The starting design was a 227-residue antibody Fv that sat along a mainly helical face of its target, a PadR family transcriptional regulator from Bacillales. All structures and binding outcomes described here were computed, not measured.

Target sequence: MNNKVALTESIYYILLSLEEPLHGYGIIQKINRLSNDRIDMAAGTLYGALNTLIKKEWIELVSENGPKGKKEYQITDIGIEVLQQEILRLKELVTNGDLYLRGELY

Starting design: VH: EVQLQESGPGLVKPSQSLSLTCTVTGYSISSGYWWNWLRQLPGNKLEWMGYILTKRFINYNPSLKRRISITRDTSKNQFFLQLNSVTTEDTATYYCARSKLNRGLAMDYWGQGTSVTVSS VL: DIQMTQTTSSLSASLGDRVTISCRASQDIYNDLNWYQQKPDGTVKLLIYYASNLFSGVPSRFSGSGSGTDYSLTISNLDQDDIATYFCQQNWFPPYTFGGGTKLEIK

Backbone model:
Amino acid sequence: MNNKVALTESIYYILLSLEEPLHGYGIIQKINRLSNDRIDMAAGTLYGALNTLIKKEWIELVSENGPKGKKEYQITDIGIEVLQQEILRLKELVTNGDLYLRGELY
Amino acid sequence: EVQLQESGPGLVKPSQSLSLTCTVTGYSISSGYWWNWLRQLPGNKLEWMGYILTKRFINYNPSLKRRISITRDTSKNQFFLQLNSVTTEDTATYYCARSKLNRGLAMDYWGQGTSVTVSS
Amino acid sequence: DIQMTQTTSSLSASLGDRVTISCRASQDIYNDLNWYQQKPDGTVKLLIYYASNLFSGVPSRFSGSGSGTDYSLTISNLDQDDIATYFCQQNWFPPYTFGGGTKLEIK
């Protein structure tokens, strides 16, 4: 599918966080670490985003009996493809940005 | 232990279609890896042909244009290559391989390869 | 397409030597480069990913280095098992292209 809509930074980081199953508060902590403390996502905002991603089938609920009895989420194959396409979009942007900085972009 | 094994005819006539099967054991092809086809042409020329993640998420090398099709059958834990309208230039050793996003899309397990000759 | 060049197609060395195999990309690939070993029987194994990360189970005498467009695979203390052809591959942008290979032989 060639309908490449840029992901928000929050959605991008949620998908990155869910290679392994993880519960909601764990996702908030991982996003904070990955962003070098720049992103401090509120719990309500996170769970709204998780619900949207579940509806899109980009992530799924994979355990009710995870560590400490918490619900856990994981990226799906659809989510992995979405993440792959976003990474390729960002690679194009980086390559052209570097060309601009070197005076080589037309 | 994950194992991949290519199978199919070793000889194909020009203008016909080349069909290969990769049988995967020790791991489910449904589990979030890219399942790749590659070939090695004469002169050590390795070429990535394409991969499949799901039936909707397939990516092909543009050099193979509309000649290539990659499909899978999750019930048999197999994925397939079809290359149409072959010529002698498609003579190669064909490989299937697995890759995952978080390892730089590196192909960590390869099949042993199967030789295909295209000749009259 | 990103072109990958291994200018040395064949290399002869002695047991115990240190050898370096070079690979150059036609553009910056941001260390997204893999090294593979193909044994004479056709068996292919991953050695290095992301330019310098040693894949699990690969002997530490293999190492990768480089950045930008220029990358290298170094094999220290050359062993009989190292007789193979070595390929680099960029993974920055599809199609994922390979170098032409460097065949290593023992004198």
């Amino acid at each position: 599918m060639n309908n490449k809509v840029a992901l928000t930074e929050s959605i991008y980081y949620i998908l990155l966080s869910l290679e392994e199953p993880l519960h909601g508060y764990g996702i908030i902590q991982k996003i904070n670490r990955l962003s070098n403390d720049r992103i401090d996502m509120a719990a309500g905002t996170l769970y709204g985003a998780l619900n949207t991603l579940i509806k899109k089938e980009w992530i799924e609920l994979v355990s009710e009996n995870g560590p400490k009895g918490k619900k856990e989420y994981q990226i799906t194959d659809i989510g992995i493809e979405v993440l792959q396409q976003e990474i390729l979009r960002l690679k194009e942007l980086v390559t052209n940005g570097d060309l601009y900085l070197r005076g080589e972009l037309y | 232990e994950v194992q991949l094994q290519e199978s199919g005819p070793g000889l194909v006539k020009p203008s016909q279609s080349l069909s290969l099967t990769c049988t995967v054991t020790g791991y489910s092809i449904s589990s979030g890896y890219w399942w790749n086809w590659l070939r090695q042409l004469p002169g050590n020329k390795l070429e990535w042909m394409g991969y499949i993640l799901t039936k909707r998420f397939i990516n092909y090398n543009p050099s193979l244009k509309r000649r290539i099709s990659i499909t899978r059958d999750t019930s048999k834990n197999q994925f397939f290559l079809q290359l149409n309208s072959v010529t002698t230039e498609d003579t190669a050793t064909y490989y299937c391989a697995r890759s995952k996003l978080n390892r730089g899309l590196a192909m960590d397990y390869w099949g042993q390869g199967t030789s295909v000759t295209v000749s009259s | 397409d990103i072109q990958m060049t291994q200018t040395t197609s064949s290399l002869s060395a002695s047991l115990g030597d240190r050898v370096t195999i070079s690979c150059r990309a036609s553009q910056d690939i941001y260390n997204d480069l893999n090294w593979y070993q193909q044994k004479p029987d056709g068996t292919v194994k991953l050695l290095i990913y992301y330019a310098s990360n040693l894949f699990s189970g690969v002997p530490s005498r293999f190492s990768g280095s480089g950045s930008g467009t220029d990358y290298s695979l170094t094999i220290s203390n050359l062993d009989q098992d190292d007789i193979a052809t070595y390929f680099c591959q960029q993974n920055w942008f599809p199609p994922y292209t390979f170098g032409g290979g460097t065949k290593l032989e023992i004198k």

Numbering is sequential along each chain. Antibody residues are marked VH or VL, and unmarked residues belong to the target.

VH covered one end of the site, with VH W34, VH L53, VH F57 and VH L101 resting on the stretch from D77 to I87. VH K100 and VH N102 reached E19 in a neighboring loop. VL covered the other end, where VL D32, VL N91 and VL W92 converged on K91, and VL Y30 met V94 and D98.

## Candidate 1

With VH W34F/VL D32S, predicted affinity roughly matched that of the starting design, which remained the current lead. Phenylalanine in CDR-H1 covered I80 and Q84 as tryptophan had, while serine in CDR-L1 gave up the salt bridge to K91. Either that bridge contributed little or the two replacements offset each other.

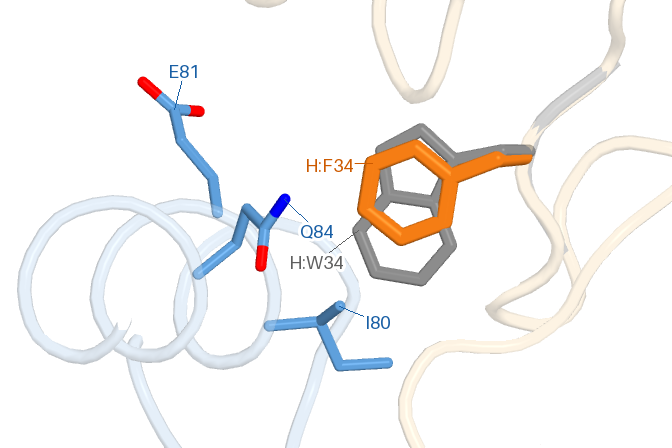
VH W34F beside target I80, E81 and Q84, with the old side chain gray, the new one orange and target residues blue. Throughout, dashed lines are the polar contacts of just the one model drawn; the text counts only contacts that most of the models share.

## Candidate 2

For VH W34F/VH K100R/VH N102S, computed affinity improved, and this candidate became the current lead. Phenylalanine again lay against I80 and Q84. In CDR-H3, arginine kept the salt bridge to E19 and added packing against it, while serine preserved asparagine's hydrogen bond to the same glutamate. The gain could not be assigned to any single replacement.

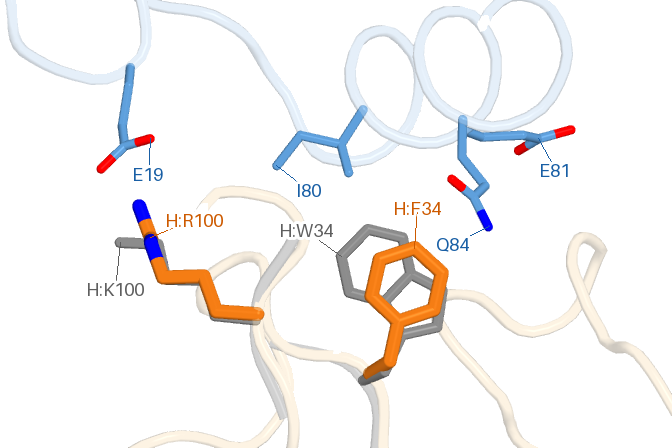
VH W34F/VH K100R with target E19, I80, E81 and Q84.

## Candidate 3

The predicted affinity conferred by VL N91T exceeded that of the current lead, and the replacement was kept. This CDR-L3 position made a backbone hydrogen bond to K91 both before and after, but nearby VL F93 gained contact with E92. Threonine's branched side chain may have helped indirectly by shaping the loop.

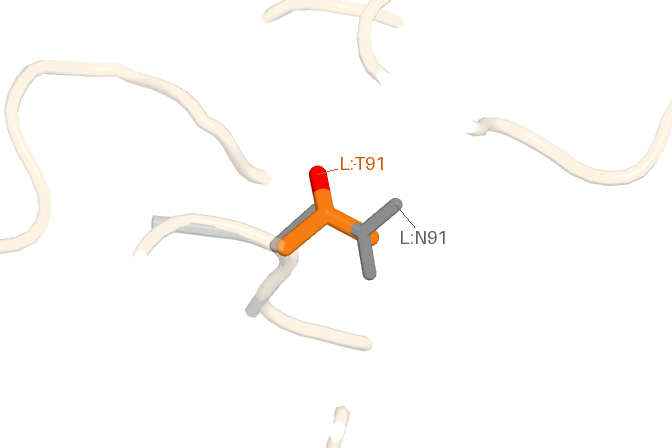
VL N91T, with no target residue near enough to be drawn.

## Candidate 4

Relative to the current lead, VH F34D/VH R100S/VL D32E made the Fv a far poorer predicted binder. The complex could not be modeled reliably, so the new contacts were unknown. Plausibly, aspartate was ill suited to replace a ring against nonpolar I80, and serine could not supply the charge that had paired with E19.

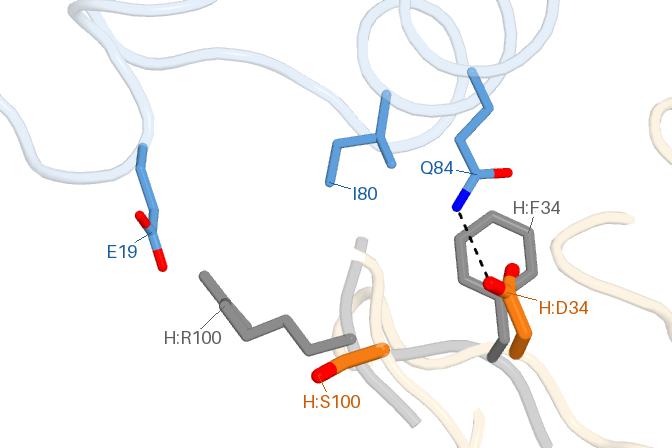
VH F34D/VH R100S with target E19, I80 and Q84.

## Candidate 5

VL D28Y/VL Y30L/VL F93Y counted as a loss for predicted binding. VL Y28 removed a negative charge near D98, but VL L30 lost both the hydrogen bond to D98 and the packing there and on V94. VL Y93 lay against L88 instead of K91 and E92. Any relief of repulsion was apparently outweighed.

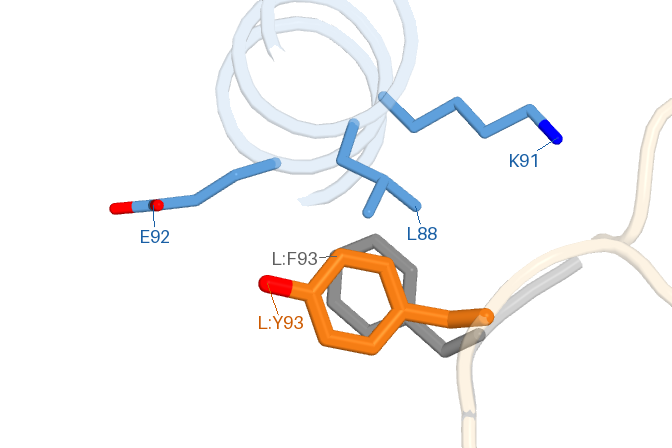
VL F93Y near target L88, K91 and E92.

## Candidate 6

The modeled complex suggested that VH L105F/VL F93L loosened binding compared with the current lead. VH position 105 only grazed Q84 with either side chain. The clearer change was in CDR-L3, where leucine merely brushed a surface on which phenylalanine had covered K91 and E92. A broad ring probably fitted their methylene groups better.

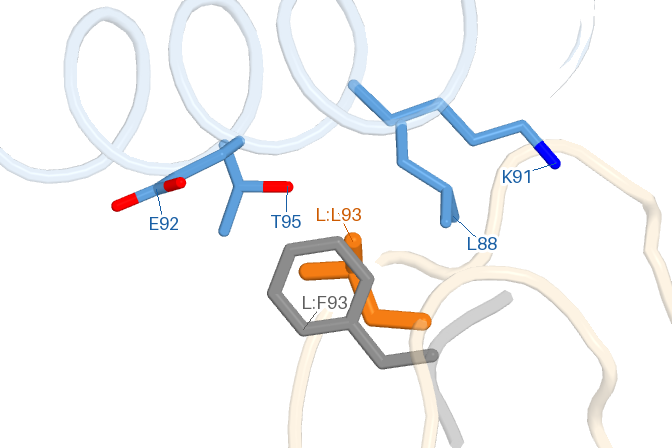
VL F93L near target L88, K91, E92 and T95.

## Candidate 7

With VH S30T/VH R100K, predicted affinity was about level with the current lead, which was retained. Threonine, like serine, scarcely reached D77. Lysine reproduced arginine's salt bridge and packing with E19, suggesting that either positive side chain could serve.

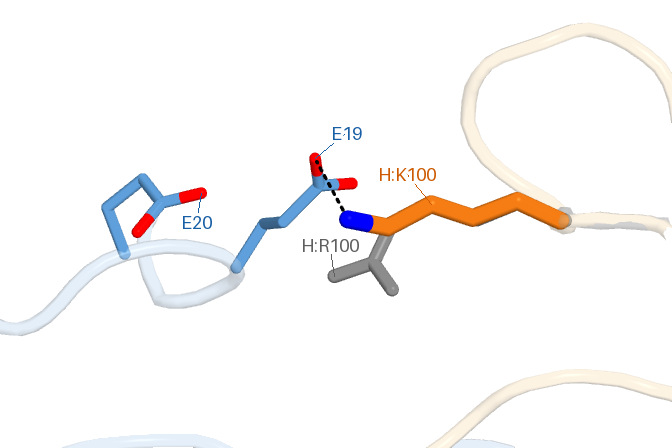
VH R100K beside target E19 and E20.

## Candidate 8

For VH R56T/VH N59Q, computed affinity improved over the current lead, and both CDR-H2 replacements were carried forward. Threonine gave up a marginal contact with I78, while the longer glutamine just reached Q84 and L88. VH R100 lost its packing on E19 but kept the salt bridge. These small shifts did not explain the gain.

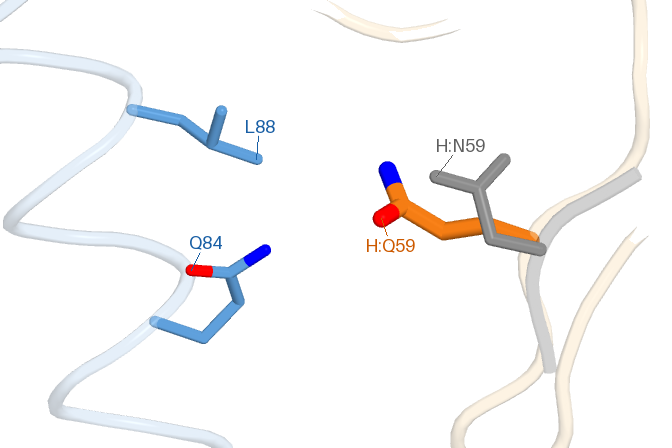
VH N59Q near target Q84 and L88.

## Candidate 9

The predicted affinity conferred by VH F57L/VH L101E/VL Y30N trailed far behind that of the current lead, and no trustworthy binding geometry emerged. In the lead, VH F57 covered E81, Q84 and Q85, VH L101 nestled among I80, L83, Q84 and I87, and VL Y30 spanned V94 and D98. Putting a charge into the largely nonpolar leucine site was probably costly, although two rings were removed as well.

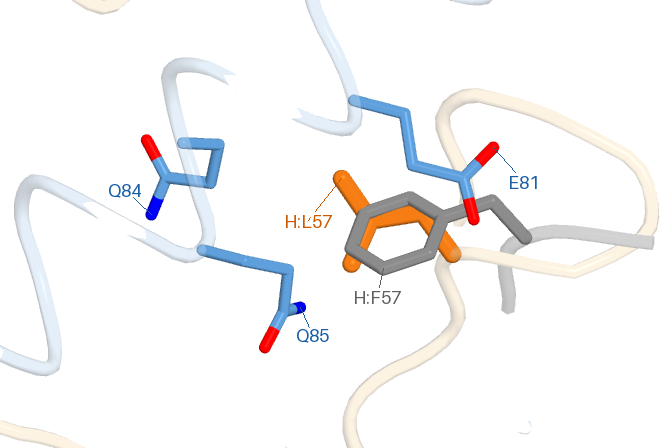
VH F57L with target E81, Q84 and Q85.

## Candidate 10

Relative to the current lead, VH L53V/VL Y30W/VL Y96V gave a much poorer predicted binder. The shorter valine in CDR-H2 no longer rested on I80 and E81. Tryptophan retained contact with V94 but not the hydrogen bond to D98, and valine in CDR-L3 could not replace tyrosine's hydrogen bond to Q84. Each loss may have contributed.

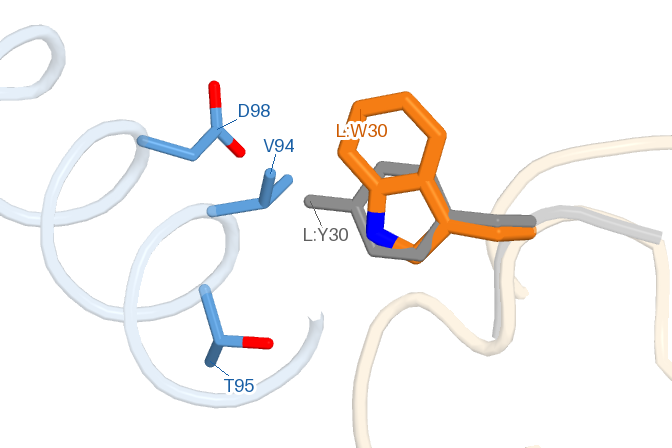
VL Y30W near target V94, T95 and D98.

## Candidate 11

VH R100N/VH L101N amounted to a large loss for predicted binding. The first asparagine surrendered the salt bridge to E19. The second hydrogen-bonded to Q84 but abandoned I80, L83 and I87, and several neighboring contacts also disappeared. New polar bonds seemed a poor exchange for charge pairing and hydrophobic burial.

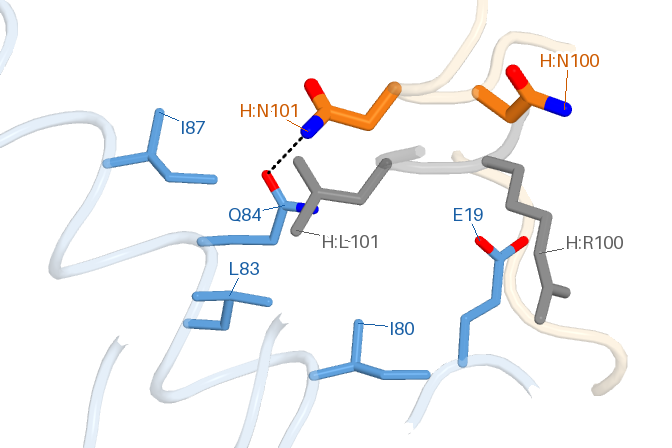
VH R100N/VH L101N with target E19, I80, L83, Q84 and I87.

## Candidate 12

Modeling suggested that VH R100N/VL Y30F greatly loosened binding compared with the current lead. Asparagine again lacked the salt bridge to E19. Phenylalanine stayed against V94 but had no hydroxyl to offer D98, and VL F93 shifted from E92 and T95 toward L88. At least one of the two polar links was probably important.

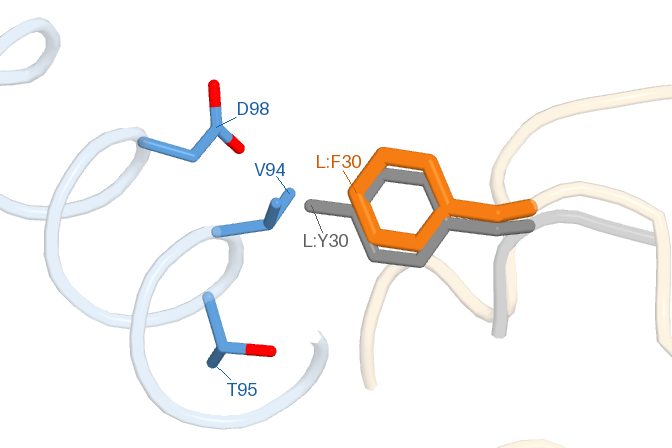
VL Y30F near target V94, T95 and D98.

## Candidate 13

With VH L53V/VL T91N/VL Y96G, predicted affinity fell below that of the current lead. Valine again withdrew from I80 and E81, and glycine removed the hydrogen bond to Q84. Asparagine kept the backbone bond to K91 but reversed an earlier favorable replacement. A new salt bridge between VL D28 and target R102 apparently did not make up the difference.

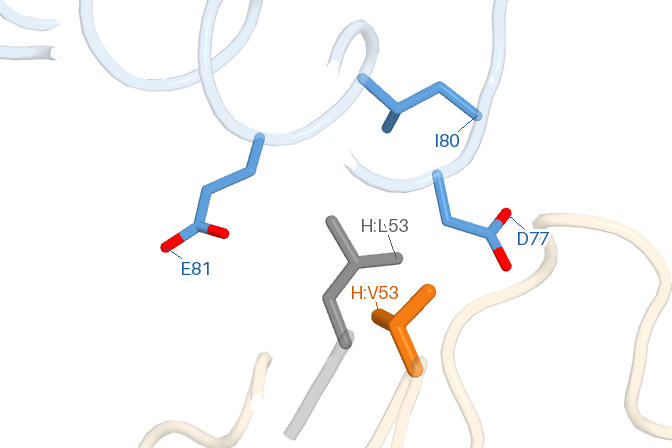
VH L53V beside target D77, I80 and E81.

## Candidate 14

For VH F34Y, computed affinity diminished sharply from the current lead. Tyrosine kept contact with Q84 but lost I80, and the hydrogen bonds from the VH G32 backbone to D77 and from VL Y96 to Q84 disappeared. Since only a hydroxyl had been added, the site appeared to have little room for a polar group at the ring's tip.

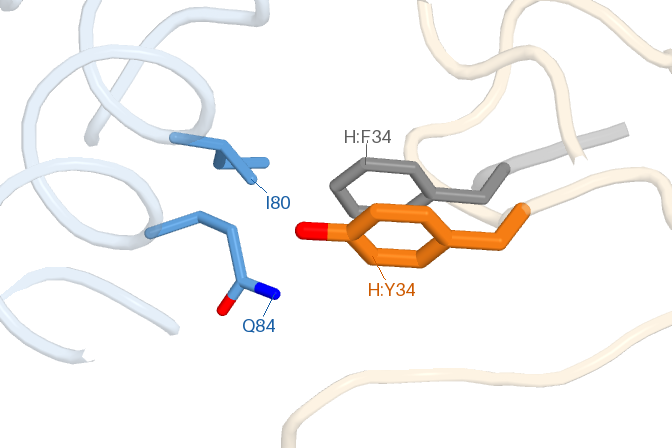
VH F34Y beside target I80 and Q84.

## Candidate 15

The predicted affinity conferred by VH F34V/VH R100K/VL F93W fell far short of the current lead's. Valine reached neither I80 nor Q84, and VL Y96 lost its bond to Q84. Lysine still paired with E19, while tryptophan kept K91 and E92 and traded T95 for L88. Because lysine had been tolerated earlier, the missing CDR-H1 ring was the likeliest cause, though its effect was not isolated.

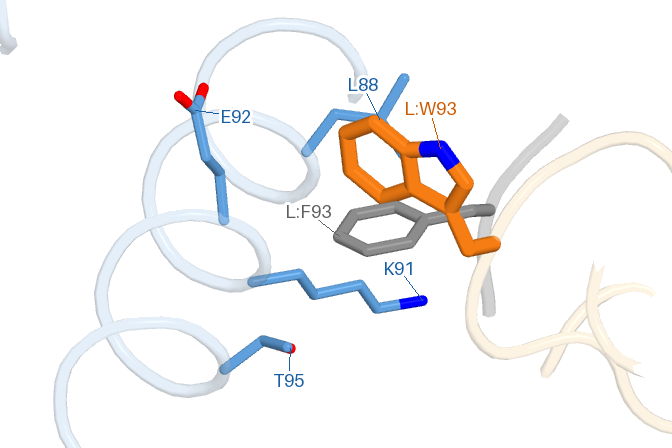
VL F93W near target L88, K91, E92 and T95.

## Candidate 16

Relative to the current lead, VH F34W/VH Y51L/VH Q59F made the Fv a far poorer predicted binder. VH F59 gained packing on L88, but tryptophan missed I80, and Q84 lost its hydrogen bonds to both VH Y51 and VL Y96. Tryptophan had reached I80 in the starting design, so the problem may have been the combined disturbance around Q84.

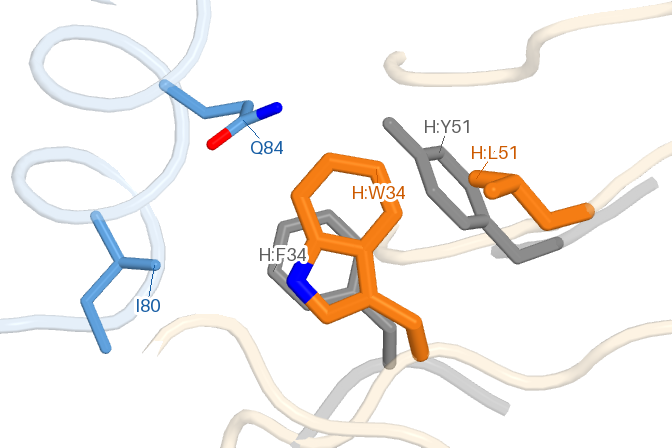
VH F34W/VH Y51L beside target I80 and Q84.

## The final design

Candidate 8 was the best overall and was predicted to bind far better than the starting design. It carried VH W34F/VH R56T/VH N59Q/VH K100R/VH N102S/VL N91T.

Final sequence: VH: EVQLQESGPGLVKPSQSLSLTCTVTGYSISSGYFWNWLRQLPGNKLEWMGYILTKTFIQYNPSLKRRISITRDTSKNQFFLQLNSVTTEDTATYYCARSRLSRGLAMDYWGQGTSVTVSS VL: DIQMTQTTSSLSASLGDRVTISCRASQDIYNDLNWYQQKPDGTVKLLIYYASNLFSGVPSRFSGSGSGTDYSLTISNLDQDDIATYFCQQTWFPPYTFGGGTKLEIK

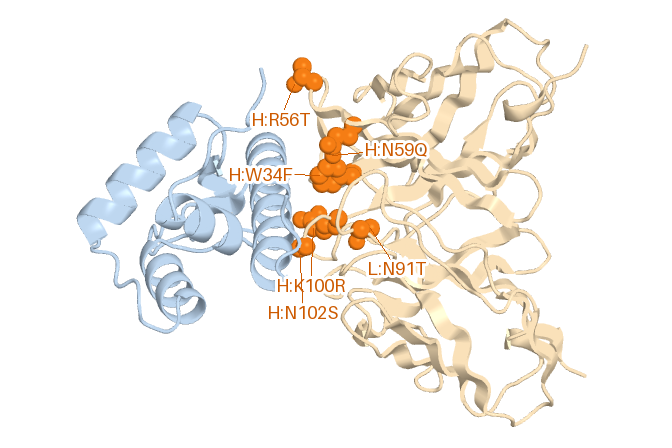
The final complex, with the target pale blue, the binder pale orange and side chains that differ from the start as orange spheres.

The predictions favored hydrophobic cover for the helix from I80 to I87, supplied by VH F34, VH L53, VH F57 and VH L101, with the hydroxyls of VH Y51 and VL Y96 bonding to Q84. Beside this patch, they favored arginine or lysine at VH position 100 to pair with E19, accompanied by a hydrogen bond from VH S102. At the other end, they favored VL T91, the ring of VL F93 over K91 and E92, and VL Y30 for both V94 and D98. VL W92 also engaged K91 and T95 but was never varied.

The clearest thing to avoid was tyrosine at VH position 34. Evidence from combined replacements also weighed against small or charged residues there, polar residues at VH position 101, a shorter side chain at VH position 53, loss of the positive charge facing E19, and removal of the tyrosine hydroxyls that reached Q84 and D98.